Designing an antibody against a ThiS family protein

The most distinctive residue at this site is the glycine that ends the chain, the tip of a flexible tail with plenty of exposed backbone. The target is a ThiS family protein from Ferrimicrobium, and the binder is an antibody Fv. All structures and binding effects here are computed, not measured.

Target: MLVRFFGTAKALAGADSIELAVEGGTLAQLIERLGEQCGPEMKALLPFCRFANGSEVLDLSSAVPRAGELVVLPPVSGG

Starting binder: VH: QVQLQQPGAELVQPGTSVRLSCKASGYTFTDSEVHWVKQRPGQGLEWIGEIVTELSLTNYNEKFKTKATLTVDKSSSTAYMQLSSLTSEDSAVYYCTRNDLSDPGRDYWGQGTLVTVSA VL: DIQMTQSPASLSASVGETVTITCRASGNEEAMFAWYQQKQGKSPQLLVYNTNNLADGVPSRFSGSESGTQYSLKINSLQPEDFGSYYCQHSNQLYITFGSGTKLELK

The two are predicted to dock like this:
Amino acid sequence: MLVRFFGTAKALAGADSIELAVEGGTLAQLIERLGEQCGPEMKALLPFCRFANGSEVLDLSSAVPRAGELVVLPPVSGG
Amino acid sequence: QVQLQQPGAELVQPGTSVRLSCKASGYTFTDSEVHWVKQRPGQGLEWIGEIVTELSLTNYNEKFKTKATLTVDKSSSTAYMQLSSLTSEDSAVYYCTRNDLSDPGRDYWGQGTLVTVSA
Amino acid sequence: DIQMTQSPASLSASVGETVTITCRASGNEEAMFAWYQQKQGKSPQLLVYNTNNLADGVPSRFSGSESGTQYSLKINSLQPEDFGSYYCQHSNQLYITFGSGTKLELK
Repeated sequence: MLVRFFGTAKALAGADSIELAVEGGTLAQLIERLGEQCGPEMKALLPFCRFANGSEVLDLSSAVPRAGELVVLPPVSGG
Repeated sequence: QVQLQQPGAELVQPGTSVRLSCKASGYTFTDSEVHWVKQRPGQGLEWIGEIVTELSLTNYNEKFKTKATLTVDKSSSTAYMQLSSLTSEDSAVYYCTRNDLSDPGRDYWGQGTLVTVSA
Repeated sequence: DIQMTQSPASLSASVGETVTITCRASGNEEAMFAWYQQKQGKSPQLLVYNTNNLADGVPSRFSGSESGTQYSLKINSLQPEDFGSYYCQHSNQLYITFGSGTKLELK
């Protein structure tokens, strides 16, 4: 699974994108693994981030996207 | 110099639509998101919605989901908001504002477009 | 749905005074809080983001803080340019909500 970062999330990841090993499950589970891989500052940011498949914002109960990439957008206005 | 250029005023008739423009300059348009904010005369601020310019990804305040449509034209670095089925309740100043996805301590606002819905 | 109560609705003060504006959020969602200033006839401008970080170019006489569900903007030693309207902003993953505003007027 390719995870693409924007803005402050990109700075915390230290890269434009990373590969994250995923064995199915929900977006919420993927986000938890993402925080564990990227460190405590990312883990603290992720609850405020928006997540998209490139065309729509995803619900946290959604299944992991089957194809393409997951997009991580930092919090909206003010942060 | 970052600038968000909006027309000063639009006079429109009830029941019609209007498309408001927000032309950006002085920054990389695709590294940001544009928000739209409504302010009725003598009233506070209402968030309408946002568009992530790189992806054309939109997110709307539920109150405005059927009223407003947000788009971008990357080639002209311009964001648009179309307001449909205009009524007197839509008479307001509409601001576009830019958030830098990499620098949360900086925002920029257009001067606002005064929309007046009357004959 | 987050409801925000901003107080006071209006406030009269003199240059040199210290004032505090508060905003109380209802609900239990994690959120980012910001403060905006709007001078009469002008566009709003960001003052404070993420509760207590000053936006670029904002003087240090402004400060933000939180206690529970209450968020505060404090302006030490008011200057003539500080009169105008102030709005808190709450944002989460899906919604942005502005407070009702506080009009800060010269006494």

H: and L: mark the antibody's heavy and light chains, each numbered sequentially, and unprefixed residues are the target's. Each mutant is compared with the parent, the best design so far.

Start with H:Asn99 to Ala in CDR-H3, where the asparagine hydrogen-bonds to Ser77. Put simply, the change is predicted to make this binder stick more tightly, and the mutant becomes the parent. Alanine packs on Val76, replacing H:His35 and L:Ile96 there. A small nonpolar group probably suits that valine better.

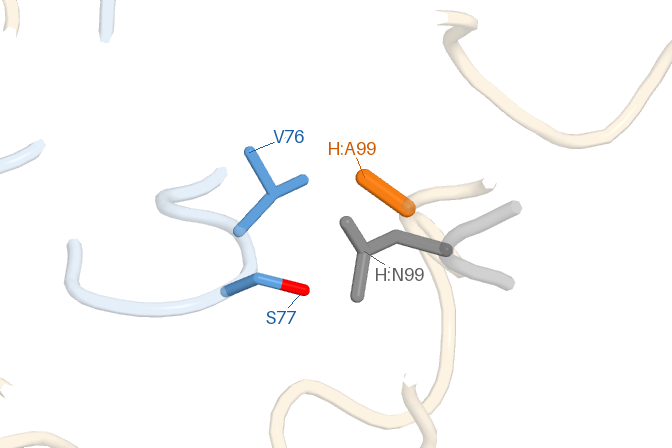
H:Asn99 to Ala near Val76 and Ser77, with the old side chain gray, the new one orange and target residues blue. In every panel, a dashed line is a polar contact in that particular model; the description keeps to bonds found in a majority of the models.

Next come H:Leu101 to Trp and L:Gln93 to Val. The leucine packs on Phe6 and Pro74 and shares a backbone hydrogen bond with Thr8, while the glutamine bonds to the backbone of Pro47 and Cys49. On a quick pass, the pair seems to hurt predicted binding and is dropped. Tryptophan adds contacts with Gly7 and Leu73, and valine meets Arg50, but those hydrogen bonds vanish, which may outweigh the new packing.

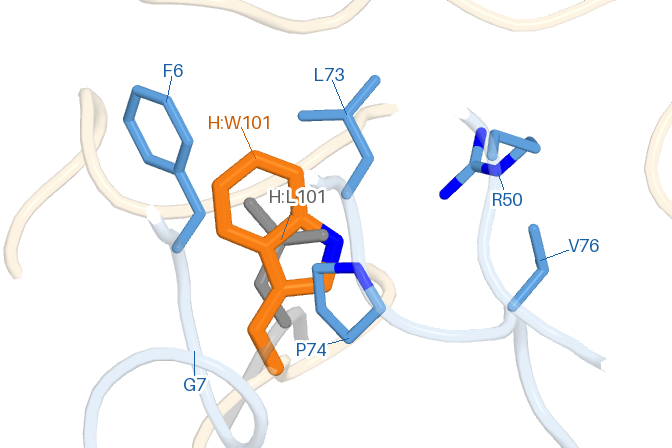
H:Leu101 to Trp, with Phe6, Gly7, Leu73 and Pro74.

L:Ala31 to Gly and L:Ser91 to Ile replace residues that only graze Phe48 and Gly79, respectively. For this binder, the pair is predicted to be binding-neutral, so the parent stays. Glycine remains peripheral, and isoleucine packs on Ser77 without evident benefit.

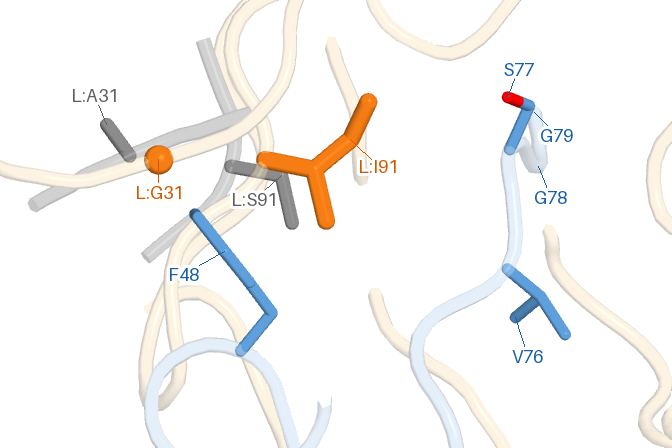
L:Ser91 to Ile and L:Ala31 to Gly, with Phe48 and Val76 through Gly79.

Looking at L:Ser91 to Thr, again replacing that faint Gly79 contact, the computed verdict is neutral, and the parent stands. Threonine only brushes Val76, so its extra methyl probably has little to do.

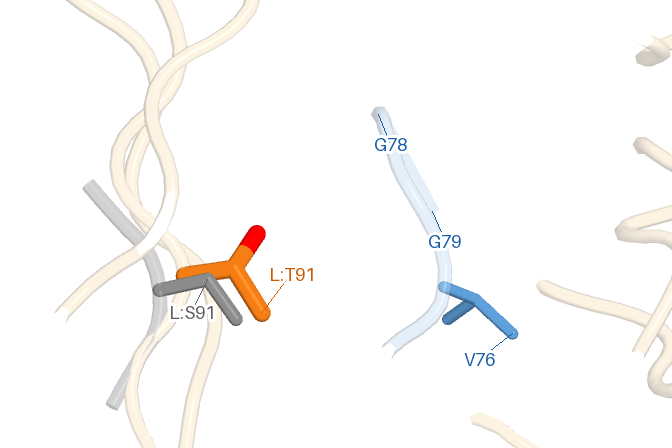
L:Ser91 to Thr, with Val76, Gly78 and Gly79.

H:Ser102 to Gln replaces a serine skimming Gly7 and Thr8, and comes with L:Ser91 to Asn beside Gly79. The mutant is predicted to stick just as before and is set aside. Glutamine packs on Gly7 and asparagine bonds to the Val76 backbone, perhaps merely replacing interactions with water.

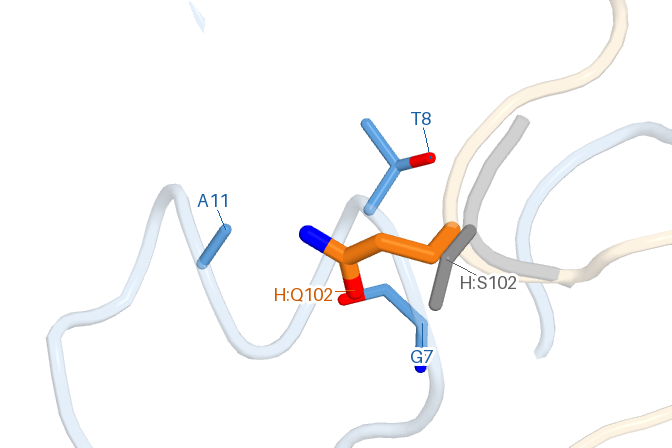
H:Ser102 to Gln, with Gly7, Thr8 and Ala11.

H:Asp100 to His alters a residue hardly touching Val76. It seems binding-neutral in the model and is not kept. Histidine is just as distant, which likely explains the indifference.

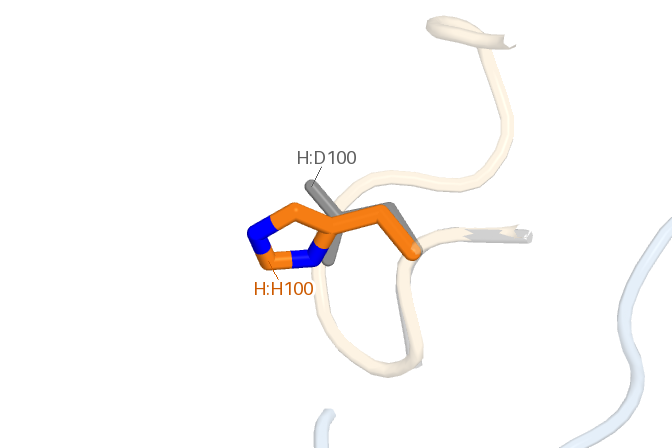
H:Asp100 to His, with no target residue close enough to draw.

Now L:Met32 to Leu joins L:Ser91 to Ile. The methionine rests on Phe48 and Pro75, and the serine grazes Gly79. For this binder, the pair helps predicted binding, and both carry forward. Leucine keeps methionine's partners, isoleucine reaches Ser77, and L:Tyr36 bonds to the Gly79 backbone. The less flexible leucine may fit those rings better. The isoleucine's earlier neutral pairing also points toward leucine, without isolating it.

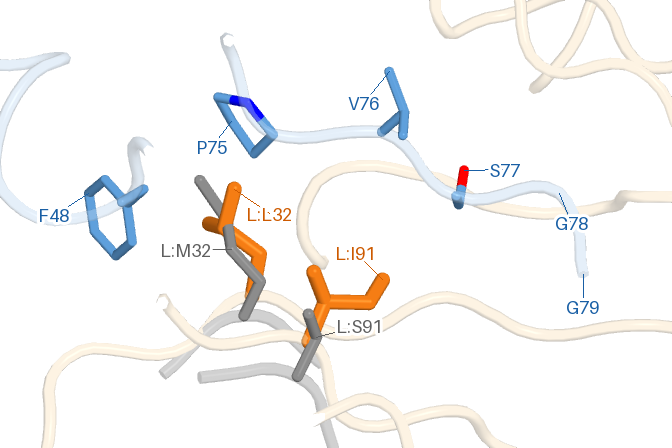
L:Met32 to Leu and L:Ser91 to Ile, with Phe48 and Pro75 through Gly79.

L:Glu30 to Pro comes with L:Ile91 to Ser. In this parent, the glutamate skirts Pro47 and Phe48, and the isoleucine contacts Ser77. The computed verdict is neutral, so neither is adopted. Proline packs against both rings while serine gives up Ser77. The effects may cancel, or both may be small.

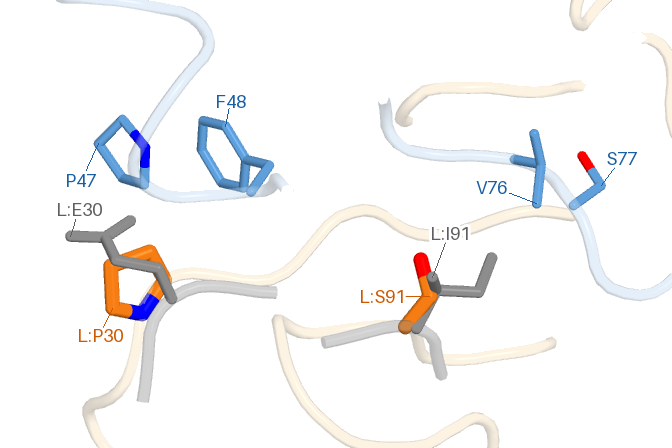
L:Glu30 to Pro and L:Ile91 to Ser, with Pro47, Phe48, Val76 and Ser77.

Another mutant pairs H:Asp107 to Val with L:Glu30 to Pro. The aspartate has no lasting target contact, and the glutamate sits loosely by Pro47 and Phe48. Put simply, the pair is expected to tighten binding, making this the parent. Valine packs on Ser77, proline settles on both rings, and the H:Pro104 backbone bonds to Ser77. Swapping acids for nonpolar groups plausibly makes these surfaces easier to bury, though the credit cannot be divided.

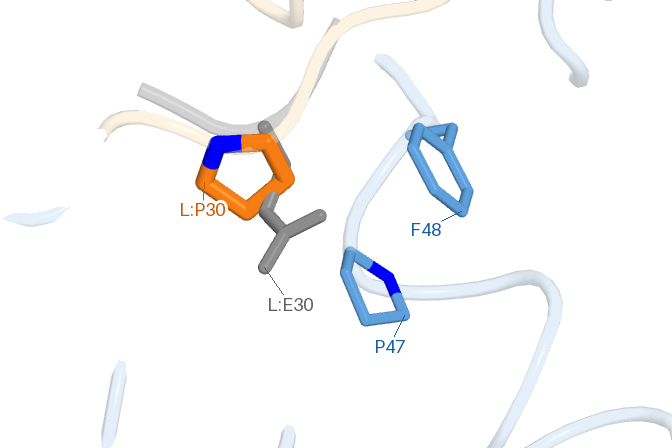
L:Glu30 to Pro, with Pro47 and Phe48.

H:Leu101 to Ile and L:Leu32 to Asp replace the leucines on Phe6 and Pro74 and on Phe48 and Pro75, respectively. The pair seems to hurt predicted binding badly and is discarded. Isoleucine keeps the packing but loses the Thr8 backbone bond, as tryptophan did. Aspartate makes no stable contact, probably because a charge is a poor partner for nonpolar rings. Either change could be responsible.

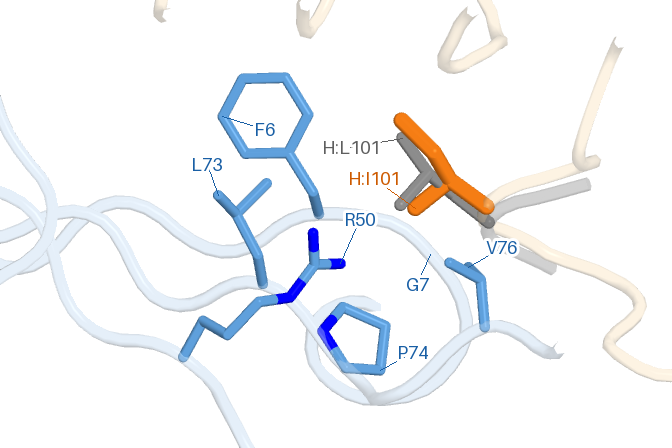
H:Leu101 to Ile, with Phe6, Gly7, Leu73 and Pro74.

With H:Asp100 to Ser and L:Tyr95 to Thr, the aspartate is at the fringe of Val76 and the tyrosine has no regular partner. For this binder, the pair is modelled as binding-neutral, leaving the parent in place. Neither replacement engages the target further, although hydrogen bonds shuffle around the tail.

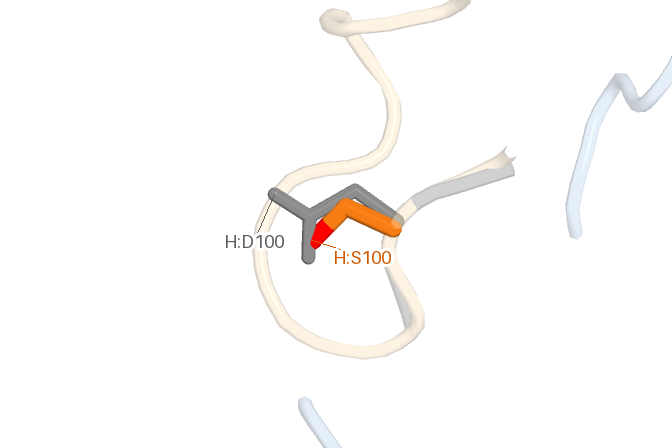
H:Asp100 to Ser, with no target residue within drawing range.

Then there are H:Leu55 to Ile and L:Ile96 to Thr. The leucine covers Phe6 and Val71, while the old isoleucine brushes Val76 and Gly78. Looking at the pair, the predicted verdict is favorable, and both enter the parent. H:Ile55 keeps the same partners, and threonine only grazes Gly79. However, H:His35 now packs on Gly79 and H:Trp47 bonds to its backbone. The smaller threonine may let the tail reseat between the chains, but neither change is tested alone.

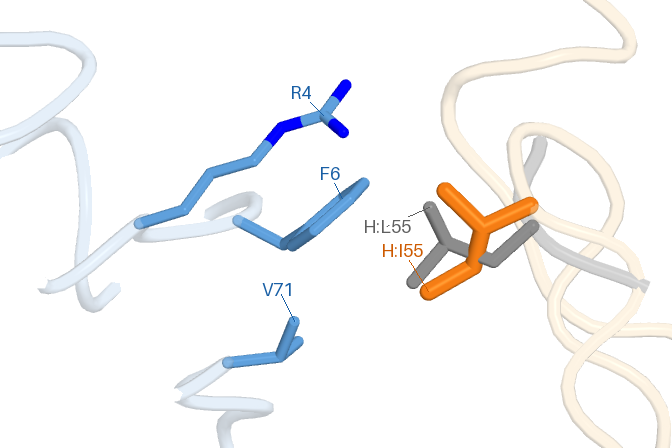
H:Leu55 to Ile, with Arg4, Phe6 and Val71.

In CDR-H2, H:Glu54 to Ile accompanies H:Leu57 to Tyr. The glutamate forms a salt bridge with Arg4 and touches Phe6, and the leucine lies on Ala52, Ser55 and Glu56. This mutant is predicted to stick far less tightly and is dropped. Isoleucine retains Phe6 but cannot pair with Arg4, while tyrosine shifts onto Ala52, Val57 and Leu73. The lost salt bridge is a likely cause, though the bulkier ring may contribute.

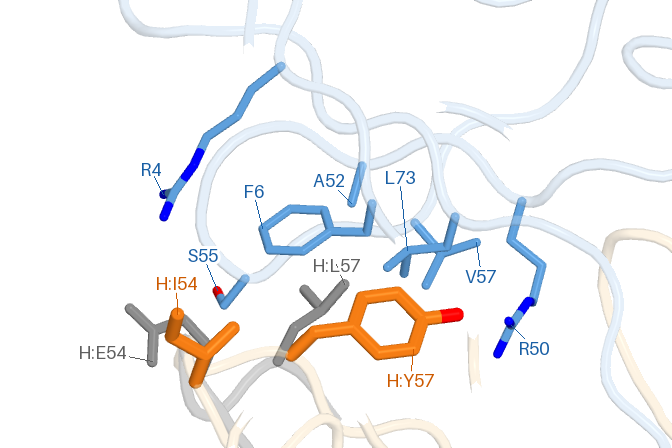
H:Leu57 to Tyr and H:Glu54 to Ile, with Arg4, Phe6, Ala52, Ser55, Val57 and Leu73.

H:Asp100 to Ser and H:Ser102 to Asn change residues on the margins of Val76 and of Gly7 and Thr8. On a quick pass, the pair seems neutral for computed binding, so the parent holds. Both replacements remain marginal, presumably still facing mostly water.

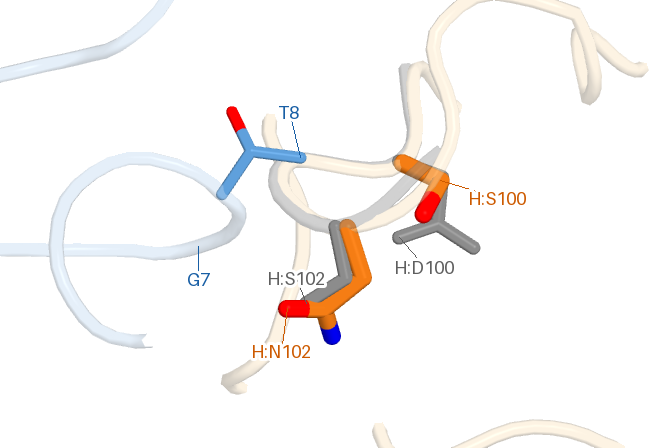
H:Ser102 to Asn and H:Asp100 to Ser, with Gly7 and Thr8.

H:Thr97 to Asp comes with H:Ser102 to Asp. The threonine packs on Gly78 and bonds to its backbone, and the serine skims Gly7 and Thr8. For this binder, the pair is predicted to be binding-neutral and is not retained. H:Asp97 still touches Gly78 but bonds to the Gly79 backbone, apparently an even trade, while H:Asp102 stays peripheral.

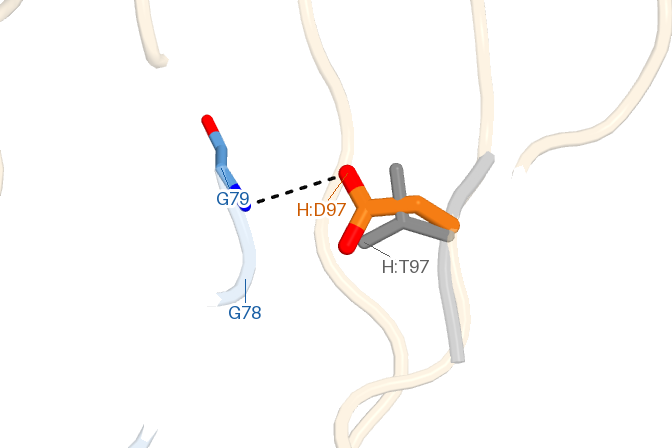
H:Thr97 to Asp, with Gly78 and Gly79.

The best design overall is the parent carrying H:Ile55, H:Ala99, H:Val107, L:Pro30, L:Leu32, L:Ile91 and L:Thr96. It is predicted to bind far better than the start, with a confidently modelled interface.

Final binder: VH: QVQLQQPGAELVQPGTSVRLSCKASGYTFTDSEVHWVKQRPGQGLEWIGEIVTEISLTNYNEKFKTKATLTVDKSSSTAYMQLSSLTSEDSAVYYCTRADLSDPGRVYWGQGTLVTVSA VL: DIQMTQSPASLSASVGETVTITCRASGNEPALFAWYQQKQGKSPQLLVYNTNNLADGVPSRFSGSESGTQYSLKINSLQPEDFGSYYCQHINQLYTTFGSGTKLELK

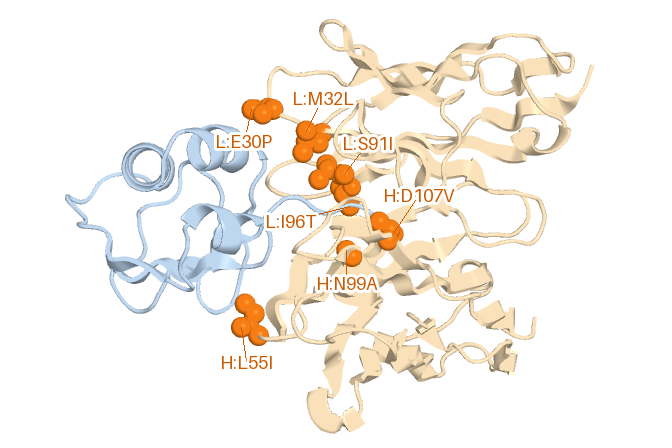
The final complex, with the target pale blue, the binder pale orange and changed side chains as orange spheres.

So what does this target want? The predictions favor acids facing its arginines: H:Glu54 for Arg4, and the never-varied H:Glu33 and H:Glu50 for Arg50. They favor aliphatic side chains over Phe6, Val71 and Pro74, supplied by H:Ile55 and H:Leu101, and nonpolar L:Pro30 and L:Leu32 against Pro47, Phe48 and Pro75. Nearby, L:Gln93 supplies hydrogen bonds to the backbone. The tail is best served by compact nonpolar residues, H:Ala99 and H:Val107, with polar partners such as H:Trp47, L:Tyr36 and L:Gln89 for its glycines.

The substitutions tried at H:100, H:102 and L:91 appear to matter little. With the caveat that the evidence comes from paired changes, the predictions argue against a charge at L:32, a nonpolar residue at H:54 or L:93, a bulky ring at H:57, and replacements for H:Leu101 that give up its backbone bond to Thr8.